The surface this nanobody covers on ribosomal protein eL22 of Schizosaccharomyces pombe is mostly loop, with a little helix and strand, and it mixes aromatic, aliphatic and charged side chains.

Target sequence: MVKKNTKVSNKYIIDATAAVNDKIFDVAAFEKYLIDRIKVDGKTGNLGSSVVVSREGSSKIAVIAHIDFSGRYLKYLTKKFLKKHSLRDWLRVVSTKKGVYELRYYNVVVGNDEEEQ

Starting nanobody: QVQLQESGGGLVQAGGSLRLSCTTSGFTFSLWVVSWFRQAPGEEREFVGRILVKFGTTRYADSVKGRFTISRDNAKNTFYLQMNSLKTEDTAVYYCAAQRIRQSGLYWGQGTQVTVSS

Folding the sequences together gives this model.
């Protein structure tokens, strides 16, 4: 995120529980991807203390941004990771509430997507 | 042309085992889900289990979890439903079905009768 507006901090959660339970999503690889790919001051590998990426339990990633950092940027990077790992056709990135994103399967026969209500 | 044909149904005593086969043609579907359903007389069609074809991962209805297992034989383009510890409540016509991910329609087999006697 590059905007001059300052915020105290924002916390984002990416919940990959469904895909981790099916053993098709590698949370450690995703964590490393975000650390390597998030740009600060236009540069990757420049997180410092401005953006902290960490594991939250076994199936979630937390991103705490102390600079202006958009949820749309995080969603974008998440979709790119899914495409790189051939998961994009199976998983969608859904905002379940402010700052929380869930990796959900597209409509499959099992477990009708009741979360979309 | 996607076609599915179930086989292996029959009469079995409670506590017994039976393996159903779902033979598919026209085949290899990395973006497909194969599912088993069942329908008892006078009841709506009930989900039994599914396999994500690309990943081989399975999920089951609570009523059959631990007793039923879905698997695939890649060489024969056949999906199996192994049914163990059968109960009279498992009596139904069993169907396999296939769905391409991100599409709403299903392709259905003809069904095979499973009858569990006490």
């Amino acid at each position: 995120m590059v905007k001059k507006n300052t915020k105290v901090s924002n916390k984002y959660i990416i919940d990959a529980t469904a895909a981790v339970n099916d053993k098709i999503f590698d949370v450690a690889a995703f964590e490393k991807y975000l650390i390597d790919r998030i740009k600060v001051d236009g540069k990757t590998g420049n997180l410092g203390s401005s953006v902290v990426v960490s594991r939250e339990g076994s199936s979630k990633i937390a991103v705490i941004a102390h600079i202006d950092f958009s949820g749309r940027y995080l969603k974008y990077l998440t979709k790119k990771f899914l495409k790189k790992h051939s998961l994009r056709d199976w998983l969608r990135v859904v905002s379940t509430k402010k700052g929380v994103y869930e990796l959900r399967y597209y409509n499959v026969v099992v477990g009708n997507d009741e979360e979309e209500q | 042309q996607v076609q599915l044909q179930e086989s292996g149904g029959g009469l079995v005593q409670a506590g017994g085992s039976l393996r159903l086969s779902c033979t598919t043609s026209g085949f290899t579907f990395s973006l497909w889900v194969v599912s088993w359903f069942r329908q008892a007389p006078g009841e709506e069609r009930e989900f039994v289990g599914r396999i994500l074809v690309k990943f081989g991962t399975t999920r089951y209805a609570d009523s059959v979890k631990g007793r039923f297992t879905i698997s695939r034989d890649n060489a024969k383009n056949t999906f199996y439903l192994q049914m163990n510890s059968l109960k009279t409540e498992d009596t139904a016509v069993y169907y396999c079905a296939a769905q391409r991910i991100r599409q709403s329609g299903l392709y259905w087999g003809q069904g095979t009768q499973v009858t569990v006697s006490s």

Numbering runs sequentially along each chain, not by an antibody scheme. Every structure and binding effect here, however plausible, is computed rather than measured. Each mutant is made from, and compared with, the best binder so far, called the reference.

What is predicted for binding after S to W at position 30 and S to Y at position 35? Improvement, a slight one. In CDR1, S35 has no lasting target contact, whereas Y35 rests against target V109 and hydrogen-bonds to its backbone. Position 30 only grazes target W90 either way, so the tyrosine seems the likelier contributor. Both swaps enter the reference.

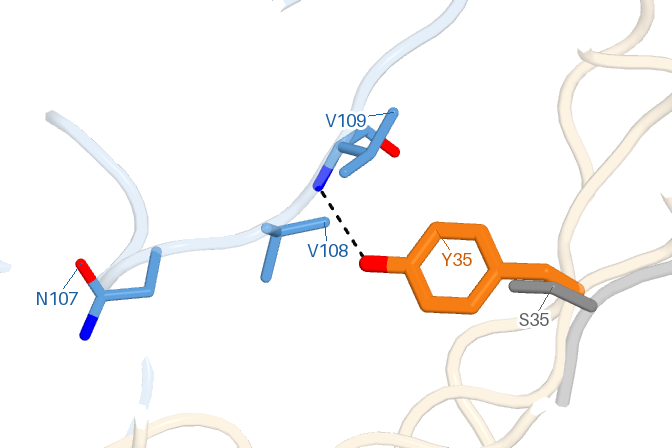
S to Y at position 35 beside target N107, V108 and V109, with the old side chain gray, the new orange and the target blue. Each close-up shows one of several predicted models, with close polar atoms joined by dashes; the discussion ignores those that don't recur across predictions.

Is W to S at position 30 expected to enhance or reduce affinity? Expected to do neither. Both residues merely brush target W90, suggesting that the bulky ring adds little. The pose shifts, and binder Y35 moves its hydrogen bond from target V109 to N107. The reference keeps W30.

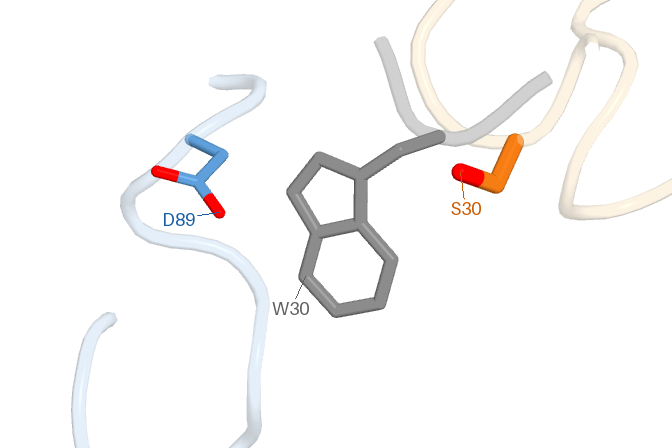
W to S at position 30, with target D89.

Up, down or flat: predicted binding after W to S at position 30, T to S at position 57 and Q to E at position 103? Up. In CDR2, T57 skims target D22 and I24, while S57 settles against D22 and hydrogen-bonds to its backbone. Shedding a methyl group may allow a closer approach, though this swap is not tested alone. Positions 30 and 103 stay in faint contact, and all three swaps carry forward.

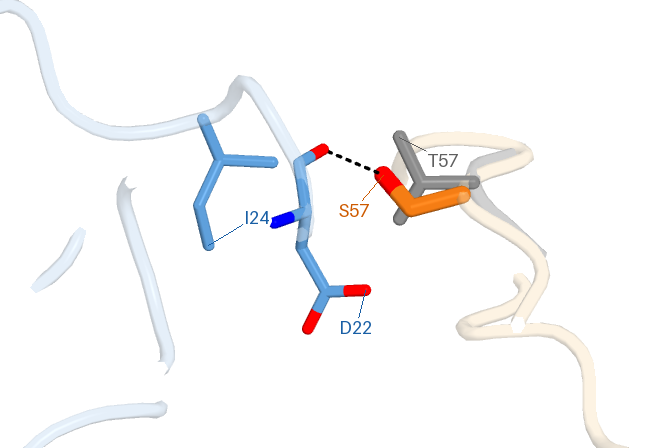
T to S at position 57, with target D22 and I24.

What is the likely effect of Y to W at position 35, I to L at position 101 and R to Y at position 102? A large predicted loss in binding. In the reference, Y35 holds target V109, I101 lies against target W90, Y106 and V108, and R102 forms a salt bridge with target D89. The mutant cannot be placed reliably, so altered shape and lost charge are only possible causes. The reference stands.

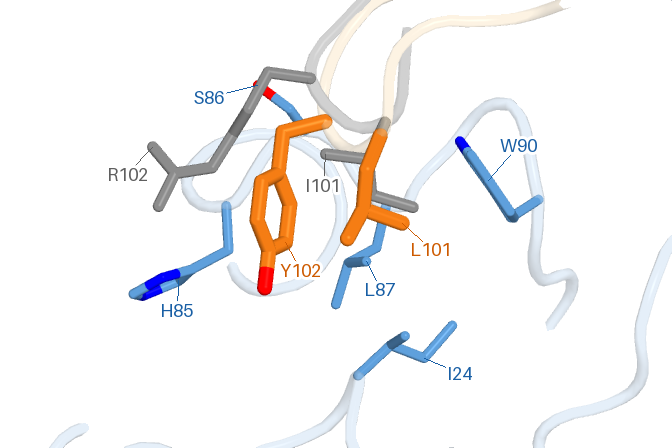
R to Y at position 102 and I to L at position 101, with the old binder overlaid on the new pose near target S86, L87 and W90.

Which word describes the modelled binding consequence of L to N at position 31? Improvement. The CDR1 leucine leans on target D89 and W90. Asparagine stays against W90 and hydrogen-bonds to both, so an amide appears to suit this partly polar spot better than a hydrocarbon. N31 joins the reference.

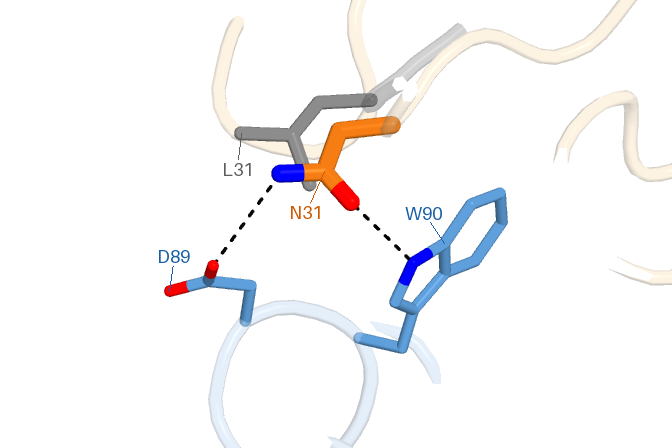
L to N at position 31, with target D89 and W90.

Should S to Y at position 57 be expected to raise or lower affinity? Expected to lower it greatly. Tyrosine lies against target K23 and I24 but gives up serine's hydrogen bond to the target D22 backbone. The ring is probably too large to put its hydroxyl in the same place. S57 stays.

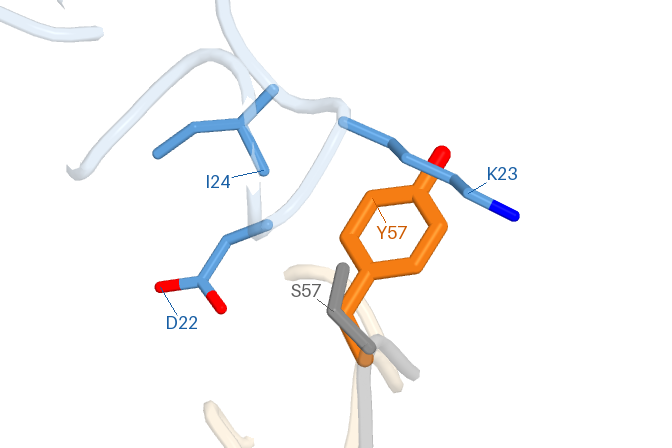
S to Y at position 57, with target D22, K23 and I24.

Is computed binding up, down or flat after K to R at position 54? Flat. Both long, positive side chains hydrogen-bond to the backbone of target S86 and lie along W90, so they seem to do the same job. The reference retains lysine.

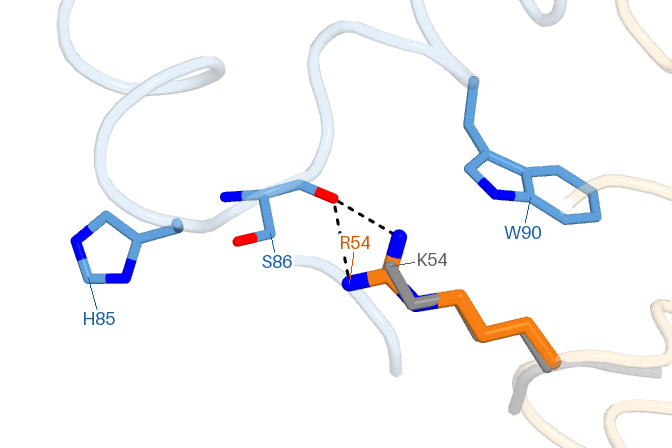
K to R at position 54, with target H85, S86 and W90.

What is F to D at position 29 likely to do? Give a slight gain in predicted binding. Neither side chain keeps in touch with the target from this CDR1 position, so the contacts do not explain the gain. D29 is carried forward.

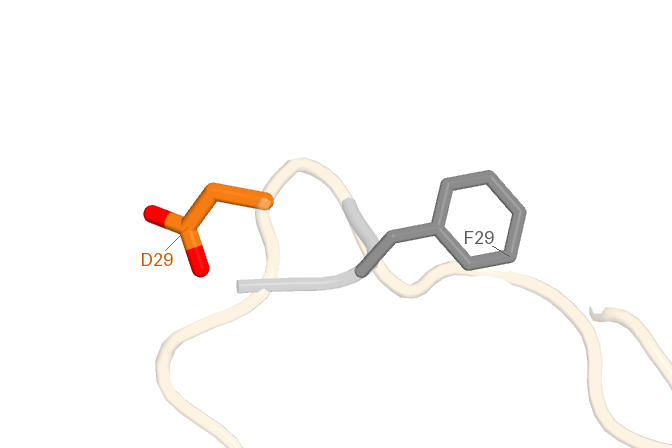
F to D at position 29, with no target residue near enough to draw.

What is the predicted consequence for binding of L to V at position 52? Decline, and a large one. L52 in CDR2 nestles among target D22, W90, Y105 and V108. The valine mutant has no trustworthy pose, but a shorter side chain plausibly fits that space less well. Leucine remains.

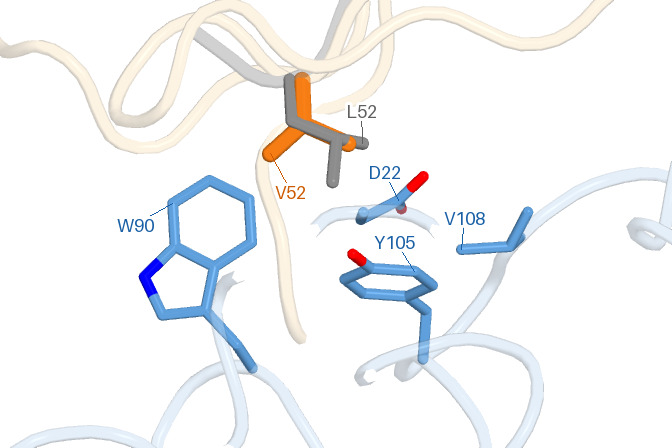
L to V at position 52, with target D22, W90, Y105 and V108.

Is I to V at position 101 expected to strengthen or weaken binding? Neither is expected. Both versions of this CDR3 residue touch target W90 and hydrogen-bond through their backbone to target N107, so isoleucine's extra carbon looks dispensable. The reference keeps I101.

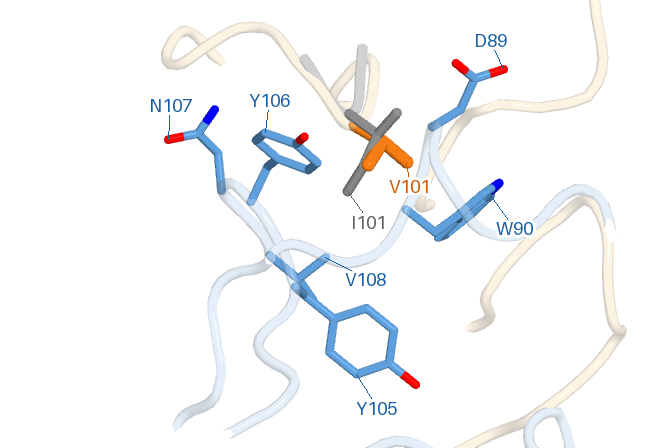
I to V at position 101, with target W90, Y106, N107 and V108.

Up, down or flat: modelled binding after L to Y at position 52? Far down. Tyrosine still meets target W90, Y105 and V108 but no longer D22. Binder K54 and S57 also lose their hydrogen bonds to the target backbone. With valine faring badly too, the site seems to need leucine's size and shape, and L52 is kept.

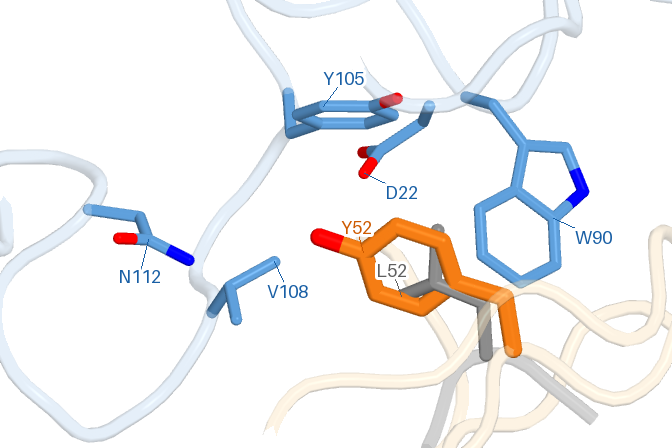
L to Y at position 52, with target D22, W90, Y105 and V108.

What likely follows from R to K at position 59, I to A at position 101 and R to S at position 102? A predicted loss in binding. Position 59 moves its salt bridge from target E114 to D113. A101 still touches target W90 but drops the hydrogen bond to N107, while S102 lacks arginine's contacts with target R88 and Y106. Trimming CDR3 may be the cost, though no swap is isolated. None is adopted.

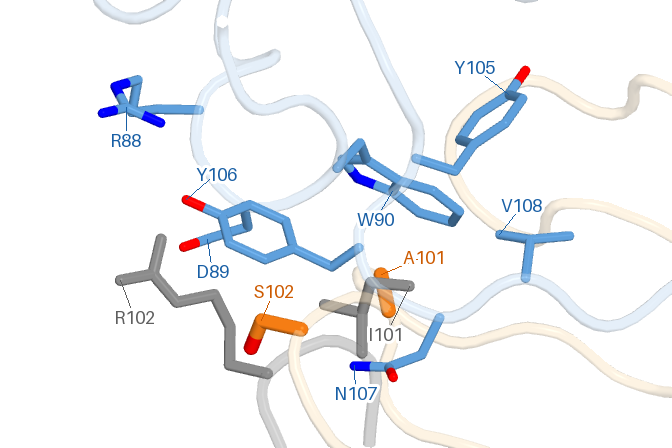
R to S at position 102 and I to A at position 101, with target R88, D89, W90, Y106 and N107.

What verdict sums up predicted binding after N to G at position 31, Y to S at position 35 and K to R at position 54? Decline. Glycine forfeits the hydrogen bond to target W90, and serine lets go of target V109. Since R54 makes little difference alone in an earlier reference, suspicion falls on the other two swaps. The reference is unchanged.

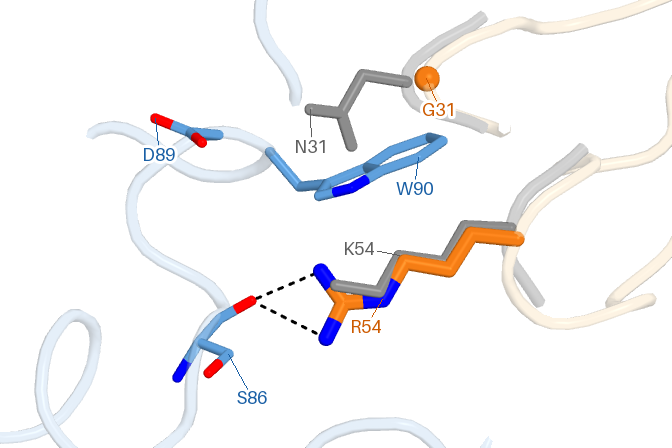
K to R at position 54 and N to G at position 31, with target S86, D89 and W90.

Is Q to Y at position 99 expected to enhance or reduce affinity? Expected to reduce it. The CDR3 glutamine sits against target N107 and hydrogen-bonds to its backbone. Tyrosine bonds instead to target D113 and the Y106 backbone, the pose shifts, and binder Y35 leaves target V109. The ring may disturb the fit along this loop. Q99 stays.

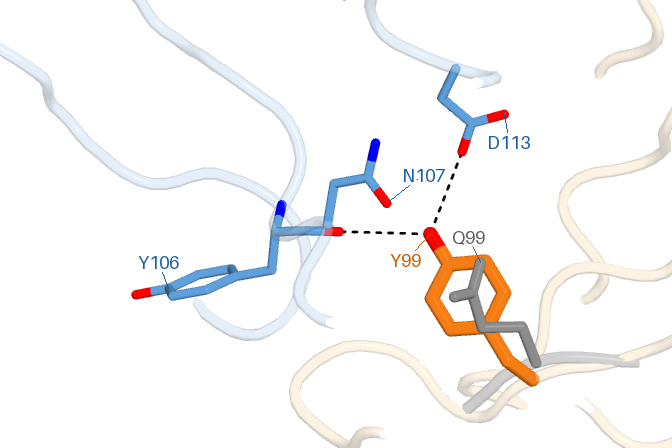
Q to Y at position 99, with the old binder overlaid on the new pose near target Y106, N107 and D113.

Does predicted binding go up, go down or stay flat after S to D at position 30, Y to S at position 35 and S to P at position 104? It stays flat. Positions 30 and 104 have little target contact before or after. S35 loses tyrosine's hold on target V109, but binder V33 and R50 now reach target V110, and binder F47 meets target N112, which may compensate. The reference holds.

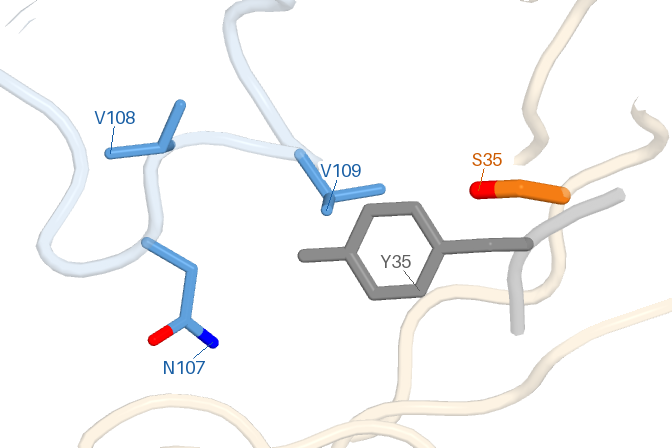
Y to S at position 35, with target N107, V108 and V109.

The best design overall carries D29, N31, Y35, S57 and E103. It is predicted to bind far better than the starting nanobody, and its interface is modelled with confidence.

Final sequence: QVQLQESGGGLVQAGGSLRLSCTTSGFTDSNWVVYWFRQAPGEEREFVGRILVKFGSTRYADSVKGRFTISRDNAKNTFYLQMNSLKTEDTAVYYCAAQRIRESGLYWGQGTQVTVSS

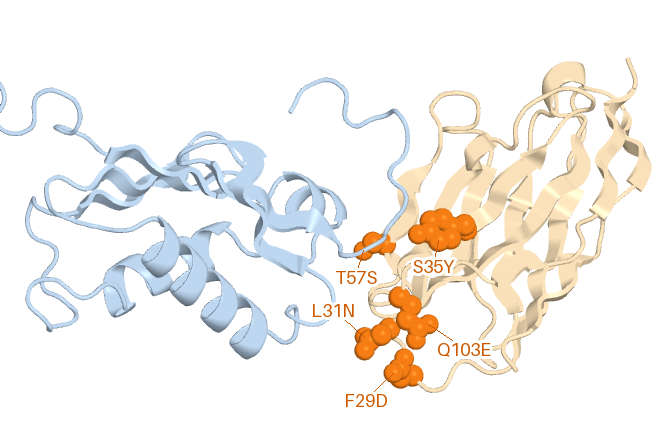
The final complex, with the target pale blue, the binder pale orange and the side chains that differ from the start as orange spheres.

The predictions favor a binder that surrounds target W90 and hydrogen-bonds to the nearby backbone. On the binder, that means leucine at 52, a small polar residue such as serine at 57, asparagine rather than leucine at 31, and glutamine at 99. Lysine or arginine serves at 54, and isoleucine or valine at 101. Tyrosine at 35 appears modestly helpful but can be spared in some combinations. Binder F55, against target I24, L87 and W90, and binder R50, paired with target D22, also belong to the interface, though neither is varied.

The predictions disfavor shrinking or enlarging binder position 52 and placing a bulky ring at 57 or 99. They also lean toward keeping R102, although it is only ever replaced alongside other swaps.